# Substitutions in an antibody against a MarR family regulator

The target is a MarR family winged helix-turn-helix transcriptional regulator from an unclassified Demequina, possibly one domain of the full protein. The site is mostly helical, with short stretches of strand and loop, and is rich in charged side chains.

Target sequence: MTGTDVPDEIRESLETVDGAVMSLRRFASSARPDQTAGGDRLEMSTVLVVDAVSRHGGRATVGAVATELHVVSTTATRLVDRAETAGMVTREASPDDGRRVEVLLTRRGRELDAQALDFRVERLSTLLADWDPARIARFAADLAQFAEAAEAQQRERGTR

Starting antibody variable domains: VH: EVQLVESGAEVKKPGSSVKVSCKASGGVFSYLQITWVRQAPGQGLEWVGGFLIRYGIRNYAQKFQGRVTITADESTSTAYMELTSLTSEDTAVYYCARQLIHHAGALDPWGQGTLVTVSS VL: DIQLTQSPSSLSASVGDRVTITCQASQDGDGFLNWYQQKPGKAPNLLIYDDSRLRTGVPSRFRGSGSGTDFTFTISSLQPEDIATYYCQQDDNGRLTFGQGTRLEIK

The predicted pose of the binder on its target:
């Protein structure tokens, strides 16, 4: 597939999606406001590790964190180490397989996760202030489907 | 806005199996975590298991390990809980609920419940 | 596994009374506590999550507090519609545990 076979009728829309995705990557990778639990300043990477573990049901392997954050395994290990040093996560051997290590949220990690979510939702509410609820719901559904398709493509190429 | 509607009551013989359905609406199904909780007559709430649909992660209470299977069908936005080798002690109302991801396992909303009666 | 013990298992109170229910965890598993109301013949309904946060739409007379192993649920001024059984619940890193419930009746 050469990439020139995209139908003309949707090409402009796809280029708009591409441009939007590039803008959102800059937005997501910019420094977030400090997220604190107990008054401590925290690194952005720690907030992201906590979010990844929470999205995996409160326990995740380092490999699952790597996949969620789109980083290689050695980078994920370093980020988990920093989050653990900050007191936001711990490591425990799996009850089912002692060689398998799982990353768990501490109470401080759960507090951080809840606070960070509140901040992000309020920020999204501000960004979408002029949208009615039906429009927001349609956007959420379409964006979720797009994100799921992207994740599925990545899983088809192998474990990360 | 998420709503969960369960299948109707069932009467089963000991040794048989039951499969309860839970149809979700008002949200994005693949982003839900569906949890099953049961309540025997006059008793409290008991966790059965859950399914984090997007990641395909299933978690079962040890009491039910080996007898319960939780699945989901994205094309119909429906989760299922199947319990095998039924005994009279499995007579209960079976609830599905959406487990909130960022709120420490809070369950909101709940389905209306499915009564499963196991009798000879 | 963590066990949650509620006290009392039942109580009667008059409209306008302050009602207090406790939930004690068998150990501190770093978990937050959630509270549910179940009216007769109905599914449970979330009132309070993450120890003390009210679900949207829940009246302010309901309050949760506590930490560690000792948690408290309070109704500041009991109303007739508060007849229900109340449950505490914890998520211990993927394993959910419920208290045995507290049945609340109006005198």
């Amino acid at each position: 597939m050469t990439g020139t076979d995209v139908p003309d009728e949707i090409r402009e829309s796809l280029e708009t999606v591409d441009g939007a995705v590039m803008s959102l990557r800059r937005f997501a990778s910019s420094a977030r406001p400090d997220q604190t639990a107990g008054g401590d300043r925290l690194e952005m990477s720690t907030v992201l590790v906590v979010d990844a573990v929470s999205r995996h049901g409160g326990r995740a392997t380092v490999g699952a964190v790597a996949t969620e954050l789109h980083v290689v395994s050695t980078t994920a290990t370093r980020l988990v180490d920093r989050a653990e040093t900050a007191g936001m996560v711990t490591r425990e051997a799996s009850p089912d397989d002692g060689r398998r290590v799982e990353v768990l949220l501490t109470r401080r990690g759960r507090e951080l996760d809840a606070q960070a979510l509140d901040f992000r939702v309020e920020r999204l509410s501000t960004l979408l202030a002029d949208w009615d609820p039906a429009r927001i719901a349609r956007f959420a559904a379409d964006l979720a489907q797009f994100a799921e398709a992207a994740e599925a493509q990545q899983r088809e190429r192998g474990t990360r | 806005e998420v709503q969960l509607v369960e299948s109707g009551a069932e009467v089963k013989k000991p040794g048989s199996s039951v499969k309860v359905s839970c149809k979700a609406s008002g949200g994005v199904f693949s982003y839900l975590q569906i949890t099953w909780v049961r309540q025997a007559p006059g008793q409290g709430l008991e966790w059965v298991g859950g399914f984090l649909i997007r990641y395909g992660i299933r978690n079962y209470a040890q009491k039910f390990q080996g007898r319960v299977t939780i699945t989901a069908d994205e094309s119909t936005s429906t989760a299922y809980m199947e319990l095998t080798s039924l005994t009279s002690e499995d007579t209960a109302v079976y609830y599905c609920a959406r487990q909130l991801i960022h709120h420490a396992g809070a369950l909101d909303p709940w389905g209306q419940g499915t009564l499963v009666t196991v009798s000879s | 596994d963590i066990q949650l013990t509620q006290s009392p298992s039942s109580l009667s109170a008059s409209v306008g009374d302050r009602v207090t229910i406790t939930c004690q965890a068998s150990q501190d598993g770093d978990g937050f506590l959630n509270w549910y109301q179940q009216k007769p013949g109905k599914a449970p309904n979330l009132l309070i999550y993450d120890d003390s946060r009210l679900r949207t739409g829940v009246p302010s007379r309901f309050r949760g507090s506590g930490s560690g192993t000792d948690f408290t649920f309070t109704i500041s001024s009991l109303q007739p519609e508060d007849i229900a059984t109340y449950y505490c619940q914890q998520d211990d890193n993927g394993r959910l545990t419920f208290g045995q419930g507290t049945r609340l009746e109006i005198k």

Numbering runs sequentially along each chain. All structures and binding changes here are computed, not measured. Each variant is built from, and compared with, the best design so far.

## 1. Heavy-chain Val28Met + light-chain Asp51Gly

Should we worry that this pair might wreck binding?

Prediction: Yes, binding worsens sharply. Heavy-chain Val28 originally rests against target Ala141 and Ala144, while light-chain Asp51 forms a salt bridge with target Arg107. Methionine may crowd the alanines, and glycine cannot supply the charge. The variant cannot be placed reliably on the target, so its contacts are unknown.

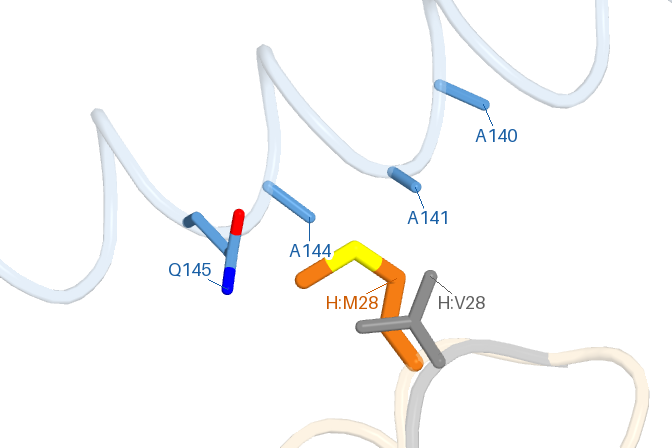
Heavy-chain Val28Met, overlaid on the earlier pose near target Ala141 and Ala144, with the old side chain gray, the new orange and target residues blue. Dashes in these pictures mark polar contacts in a single prediction; the text counts only contacts that most of the models share.

## 2. Heavy-chain Ala104Trp + light-chain Asp30Trp

With these swapped in, does the antibody hold the target any differently?

Prediction: Yes, it loses much of its hold. Heavy-chain Ala104 grazes target Arg110, and light-chain Asp30 lies against target Arg107. No dependable arrangement emerges with the tryptophans, perhaps because one or both rings are too bulky.

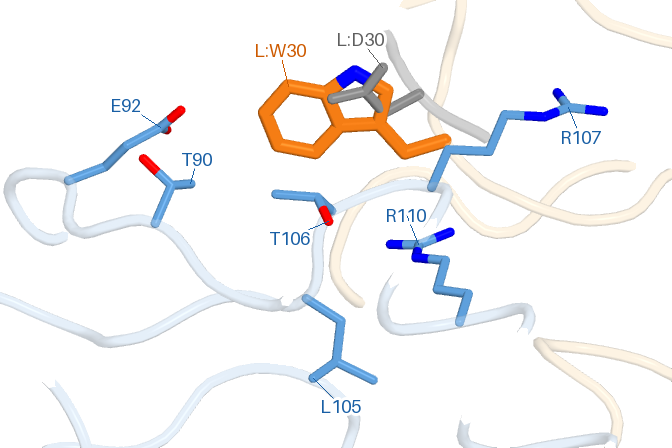
Light-chain Asp30Trp near target Arg107 and Arg110.

## 3. Heavy-chain Leu52Ala + Ile101Glu + light-chain Asp30Trp

Does this combination weaken binding?

Prediction: Yes, greatly, leaving the binding position uncertain. Heavy-chain Leu52 covers target His56, which alanine may not reach. Heavy-chain Ile101 leans on target Arg55 and hydrogen-bonds through its backbone to target Ser54; glutamate makes that position charged. Tryptophan again replaces the light-chain aspartate beside target Arg107. Any of these could be responsible.

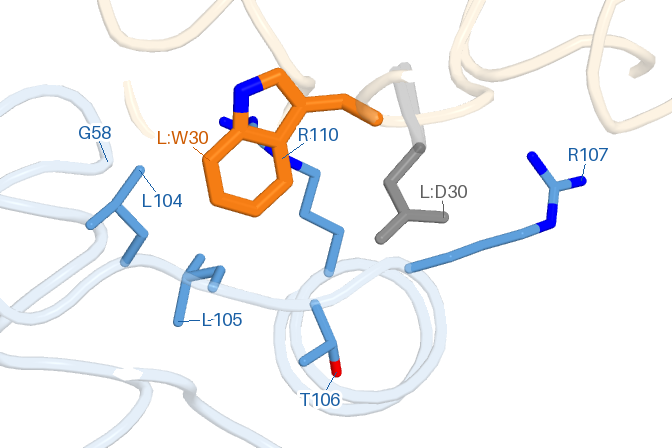
Light-chain Asp30Trp near target Thr106 and Arg107.

## 4. Heavy-chain Tyr31Arg + Ile101Val

Is this variant's binding stronger or weaker?

Prediction: Much weaker, with no credible complex. Heavy-chain Tyr31 sits against target Ala144, a nonpolar surface that may suit a ring better than a charge. Valine also shortens the side chain that meets target Arg55.

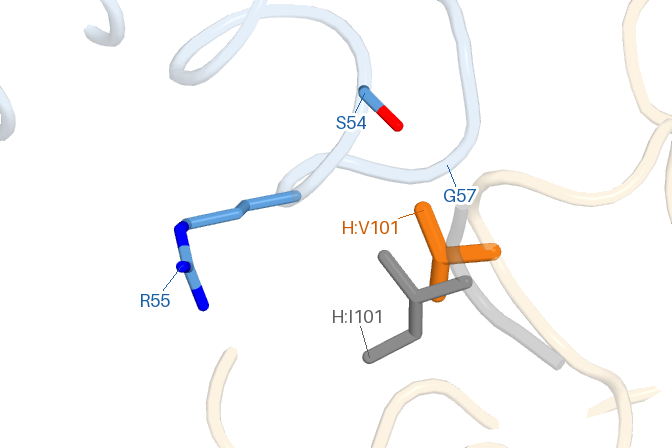
Heavy-chain Ile101Val, overlaid on the earlier pose near target Ser54 and Arg55.

## 5. Heavy-chain Tyr55Phe + light-chain Asp30Asn + Phe32Trp

Is there reason to fear for binding here?

Prediction: Yes, it worsens. Lacking a hydroxyl, heavy-chain Phe55 keeps target His56 but loses the hydrogen bond to target Glu68. Light-chain Asn30 and Trp32 both leave target Arg107, gaining contact with target Thr106 and Ala114 respectively. Heavy-chain His102 also stops pressing against target Asp113. The losses seem to outweigh the gains.

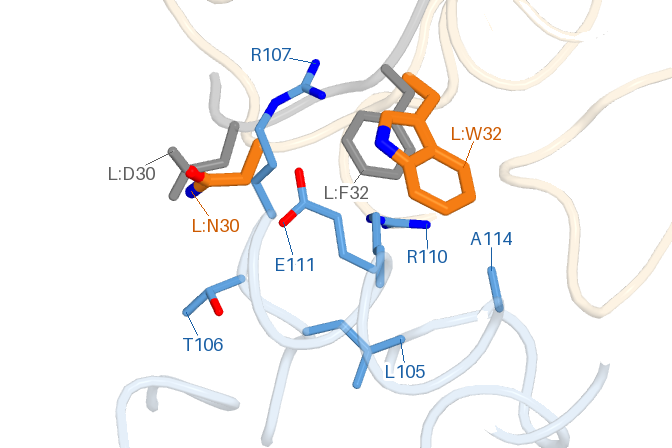
Light-chain Phe32Trp + Asp30Asn near target Arg107, Arg110 and Ala114.

## 6. Heavy-chain Arg54Asp + light-chain Asn93Ser

Do these substitutions alter the antibody's grip?

Prediction: Yes, it loosens drastically, and no placement is convincing. Heavy-chain Arg54 pairs with target Glu151, despite lying near positive target Arg55; aspartate could turn that attraction into repulsion. Light-chain Asn93 touches target Leu104, which the shorter serine may miss.

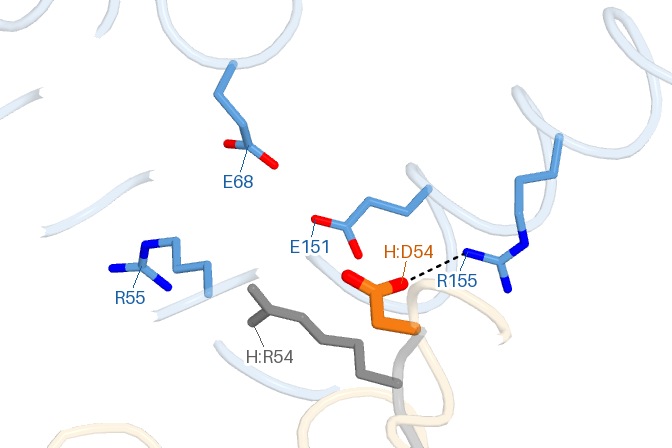
Heavy-chain Arg54Asp near target Arg55, Glu68 and Glu151.

## 7. Heavy-chain Arg54Asn + light-chain Asp30Glu

Does binding suffer with this pair?

Prediction: Yes, it does. Neutral heavy-chain Asn54 gives up the salt bridge to target Glu151 and only brushes target Glu148. Light-chain Glu30 adds contact with target Thr106 and a hydrogen bond to the target Arg107 backbone. The missing charge plausibly costs more than this gains.

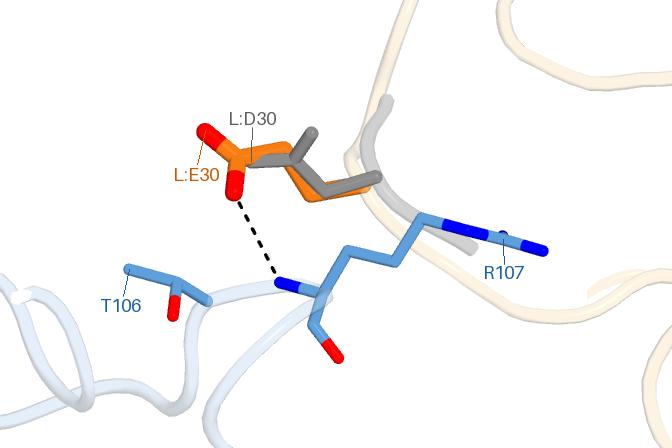
Light-chain Asp30Glu beside target Thr106 and Arg107.

## 8. Heavy-chain Val28Ile + His102Pro

Which word fits the binding, stronger or weaker?

Prediction: Weaker by far, with the complex unresolved. Heavy-chain His102 hydrogen-bonds to target Ser54 and Asp113 and nestles against target Arg55 and Leu117. Proline lacks those polar groups and constrains the loop, making it the likelier cause, though isoleucine also adds bulk beside target Ala144.

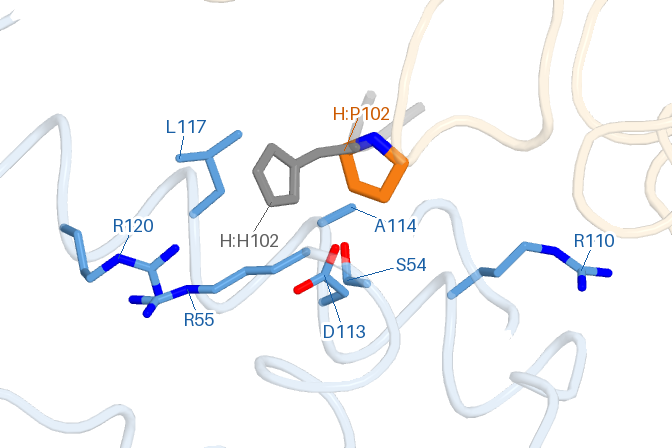
Heavy-chain His102Pro near target Ser54, Asp113 and Leu117.

## 9. Heavy-chain Tyr31Arg + light-chain Asp51Pro

Should we worry about binding with these substitutions?

Prediction: Yes, it falls steeply, and no trustworthy arrangement is found. The ring against target Ala144 and the charge paired with target Arg107 both disappear. Each position has featured in an earlier loss, but neither is changed alone.

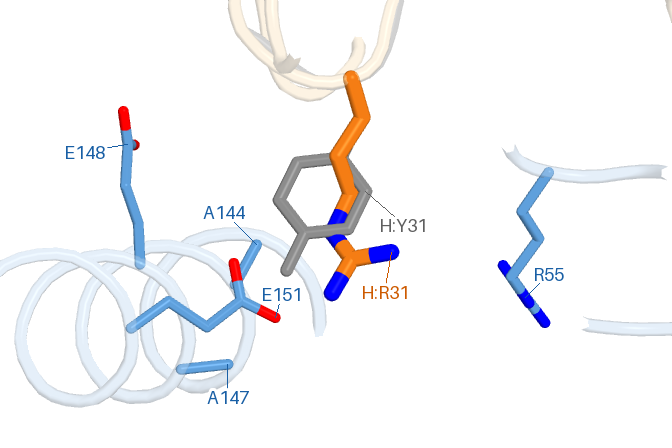
Heavy-chain Tyr31Arg, overlaid on the earlier pose near target Ala144 and Glu148.

## 10. Light-chain Asp30Glu + Asn93Tyr

If we swap these in, does the hold change?

Prediction: Yes, it holds on better. Light-chain Asn93 touches target Leu104 and makes a backbone hydrogen bond to target Arg59. Tyrosine instead spreads across target Gly58, Arg59, Leu104 and Leu105, hydrogen-bonding to the last one's backbone. Light-chain Glu30 reaches the target Arg107 backbone, while its own backbone bonds to target Arg110. Greater reach may help at both positions, and both substitutions carry forward.

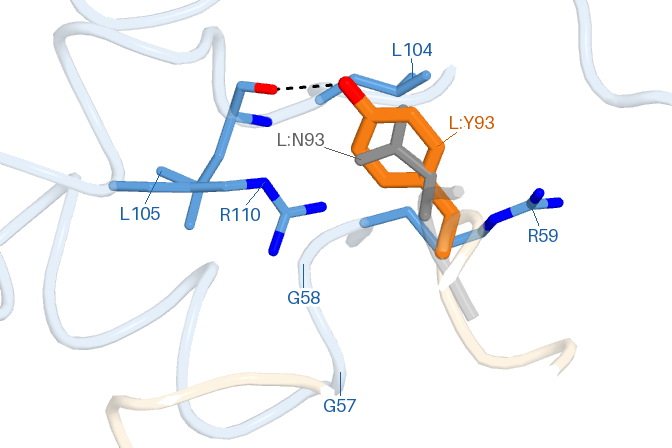
Light-chain Asn93Tyr near target Gly58, Arg59, Leu104 and Leu105.

## 11. Heavy-chain Ser30Arg + Tyr55Ser + Ala106Val

Does this trio weaken binding?

Prediction: No, it strengthens it. Heavy-chain Ser30 only skims target Glu148 in the best design so far, whereas arginine forms a salt bridge. Heavy-chain Ser55 surrenders tyrosine's contacts with target His56 and Glu68, and heavy-chain Arg54 now pairs with that glutamate. Heavy-chain position 106 makes no lasting contact either way. The added charge pairs may explain the gain, and all three substitutions stay.

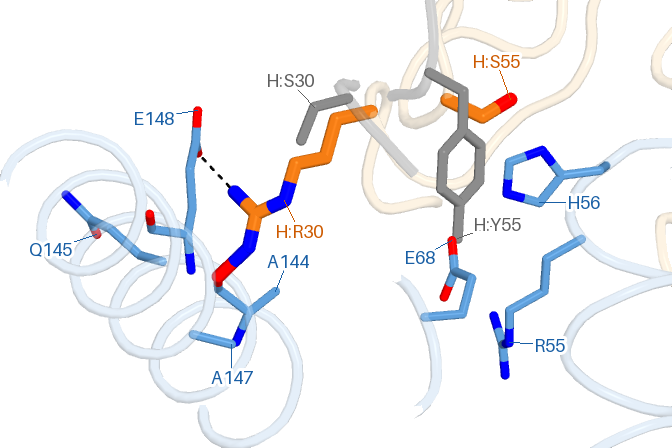
Heavy-chain Tyr55Ser + Ser30Arg near target His56, Glu68 and Glu148.

## 12. Heavy-chain Arg30Thr + light-chain Asp51Gln

Stronger binding, or weaker?

Prediction: Weaker. Heavy-chain Thr30 loses target Glu148, and light-chain Gln51 scarcely reaches target Arg107. Both salt bridges vanish with the charges. Light-chain Asp28 pairs with target Arg107 instead, apparently without compensating fully.

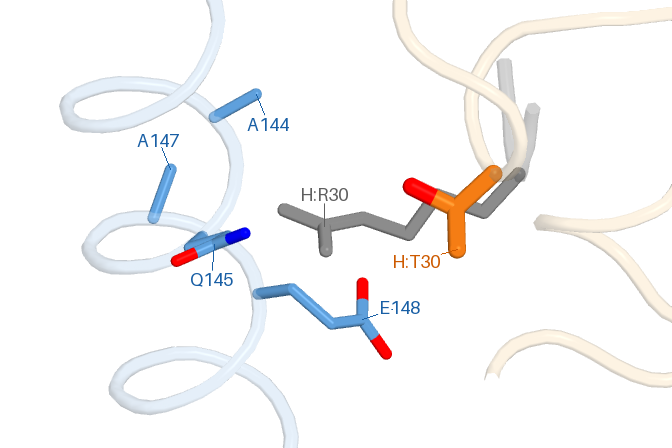
Heavy-chain Arg30Thr near target Ala144 and Glu148.

## 13. Heavy-chain Arg30Lys + Arg54His + light-chain Asp51Leu

Is concern about binding justified here?

Prediction: Yes, it declines. Heavy-chain Lys30 preserves the salt bridge to target Glu148. However, heavy-chain His54 trades bridges to target Glu68 and Glu151 for a hydrogen bond to Glu68, and light-chain Leu51 loses target Arg107. These lost charges are the likelier explanation, even with light-chain Asp28 stepping in again.

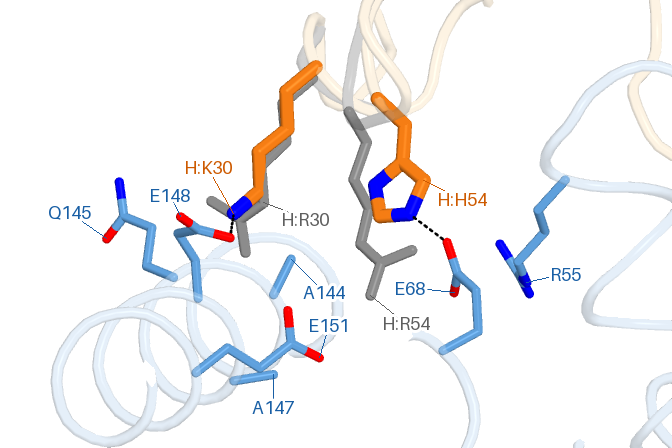
Heavy-chain Arg30Lys + Arg54His near target Glu68, Glu148 and Glu151.

## 14. Heavy-chain Leu52Ala + light-chain Gly31Pro + Phe32Ser

Does this variant hold the target any differently?

Prediction: Yes, far more poorly, without a reliable placement. Alanine trims the side chain covering target His56, and serine removes the ring lying along target Arg107, Arg110 and Glu111. Proline may disturb the backbone hydrogen bond from light-chain Gly31 to target Arg107.

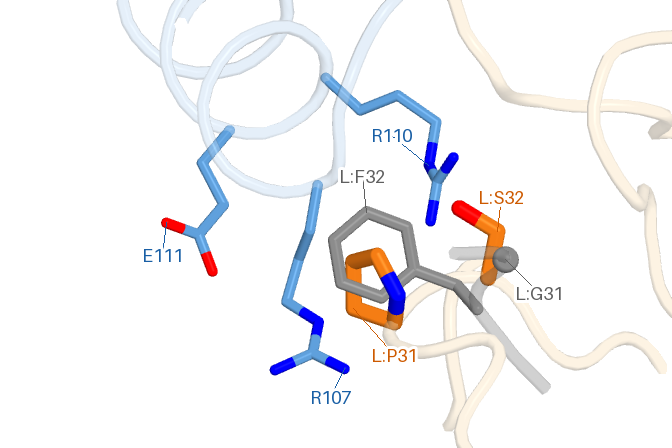
Light-chain Phe32Ser + Gly31Pro near target Arg107, Arg110 and Glu111.

## 15. Heavy-chain Leu52Ile + light-chain Gly31Thr

Do these substitutions weaken binding?

Prediction: No, they strengthen it, and both are kept. Heavy-chain Ile52 still covers target His56, and light-chain Thr31 retains the backbone hydrogen bond to target Arg107. These unchanged contacts do not explain the gain, though branched side chains might steady the loops.

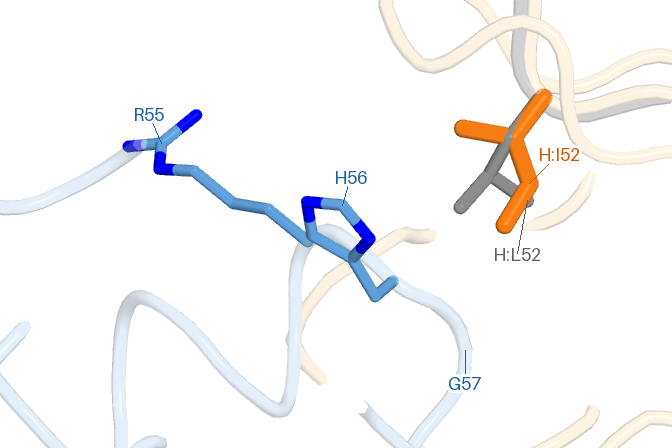
Heavy-chain Leu52Ile beside target His56.

## 16. Light-chain Asp91Gln + Tyr93Met

Would you call this variant's binding stronger or weaker?

Prediction: Weaker. Light-chain Asp91 grazes target Arg110, while glutamine hydrogen-bonds to the target Gly57 backbone. Light-chain Met93 touches target Pro95 and Leu104 but lacks tyrosine's broad coverage and its bond to target Leu105, probably the greater loss.

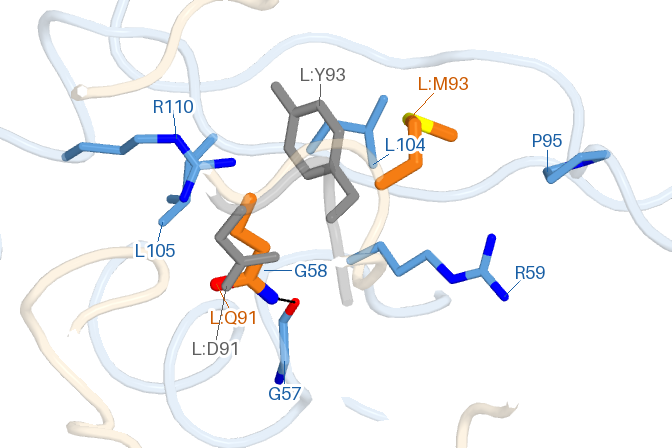
Light-chain Tyr93Met + Asp91Gln near target Gly57, Pro95, Leu104 and Leu105.

## What the predictions favor

Variant 15 is the best overall, with a confidently modelled interface and far better predicted binding than the start. It carries heavy-chain Ser30Arg + Leu52Ile + Tyr55Ser + Ala106Val and light-chain Asp30Glu + Gly31Thr + Asn93Tyr.

Final sequence: VH: EVQLVESGAEVKKPGSSVKVSCKASGGVFRYLQITWVRQAPGQGLEWVGGFIIRSGIRNYAQKFQGRVTITADESTSTAYMELTSLTSEDTAVYYCARQLIHHAGVLDPWGQGTLVTVSS VL: DIQLTQSPSSLSASVGDRVTITCQASQDGETFLNWYQQKPGKAPNLLIYDDSRLRTGVPSRFRGSGSGTDFTFTISSLQPEDIATYYCQQDDYGRLTFGQGTRLEIK

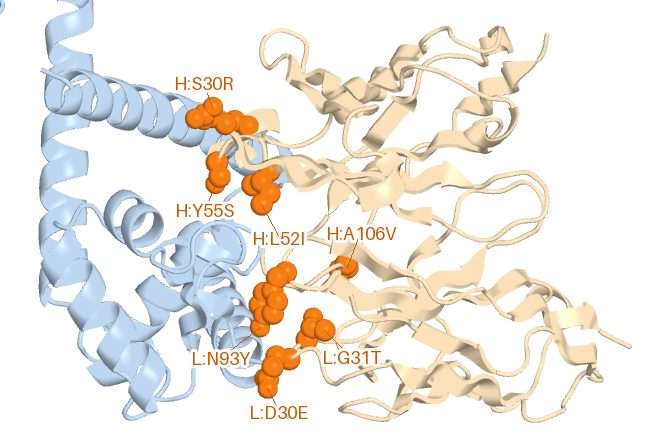
The final complex, with the target pale blue, the antibody pale orange and side chains that differ from the start as orange spheres.

Every variant combines substitutions, so individual preferences remain inferences. On the heavy chain, the predictions favor positive residues at 30 and 54, facing target Glu148, Glu68 and Glu151. They retain Val28 and Tyr31 against target Ala144, isoleucines at 52 and 101 against target His56 and Arg55, and His102 bonding to target Asp113. A small serine suffices at 55.

On the light chain, they favor Glu30, Thr31, an aromatic Phe32 and a negative Asp51 around target Arg107. Arg53 pairs with target Asp118, and Tyr93 supplies a broad ring and a hydrogen bond along target Leu104 and Leu105.

The predictions argue against removing or reversing paired charges, placing proline in contacting loops, putting tryptophan at light-chain 30, and shrinking heavy-chain 52 or light-chain 32.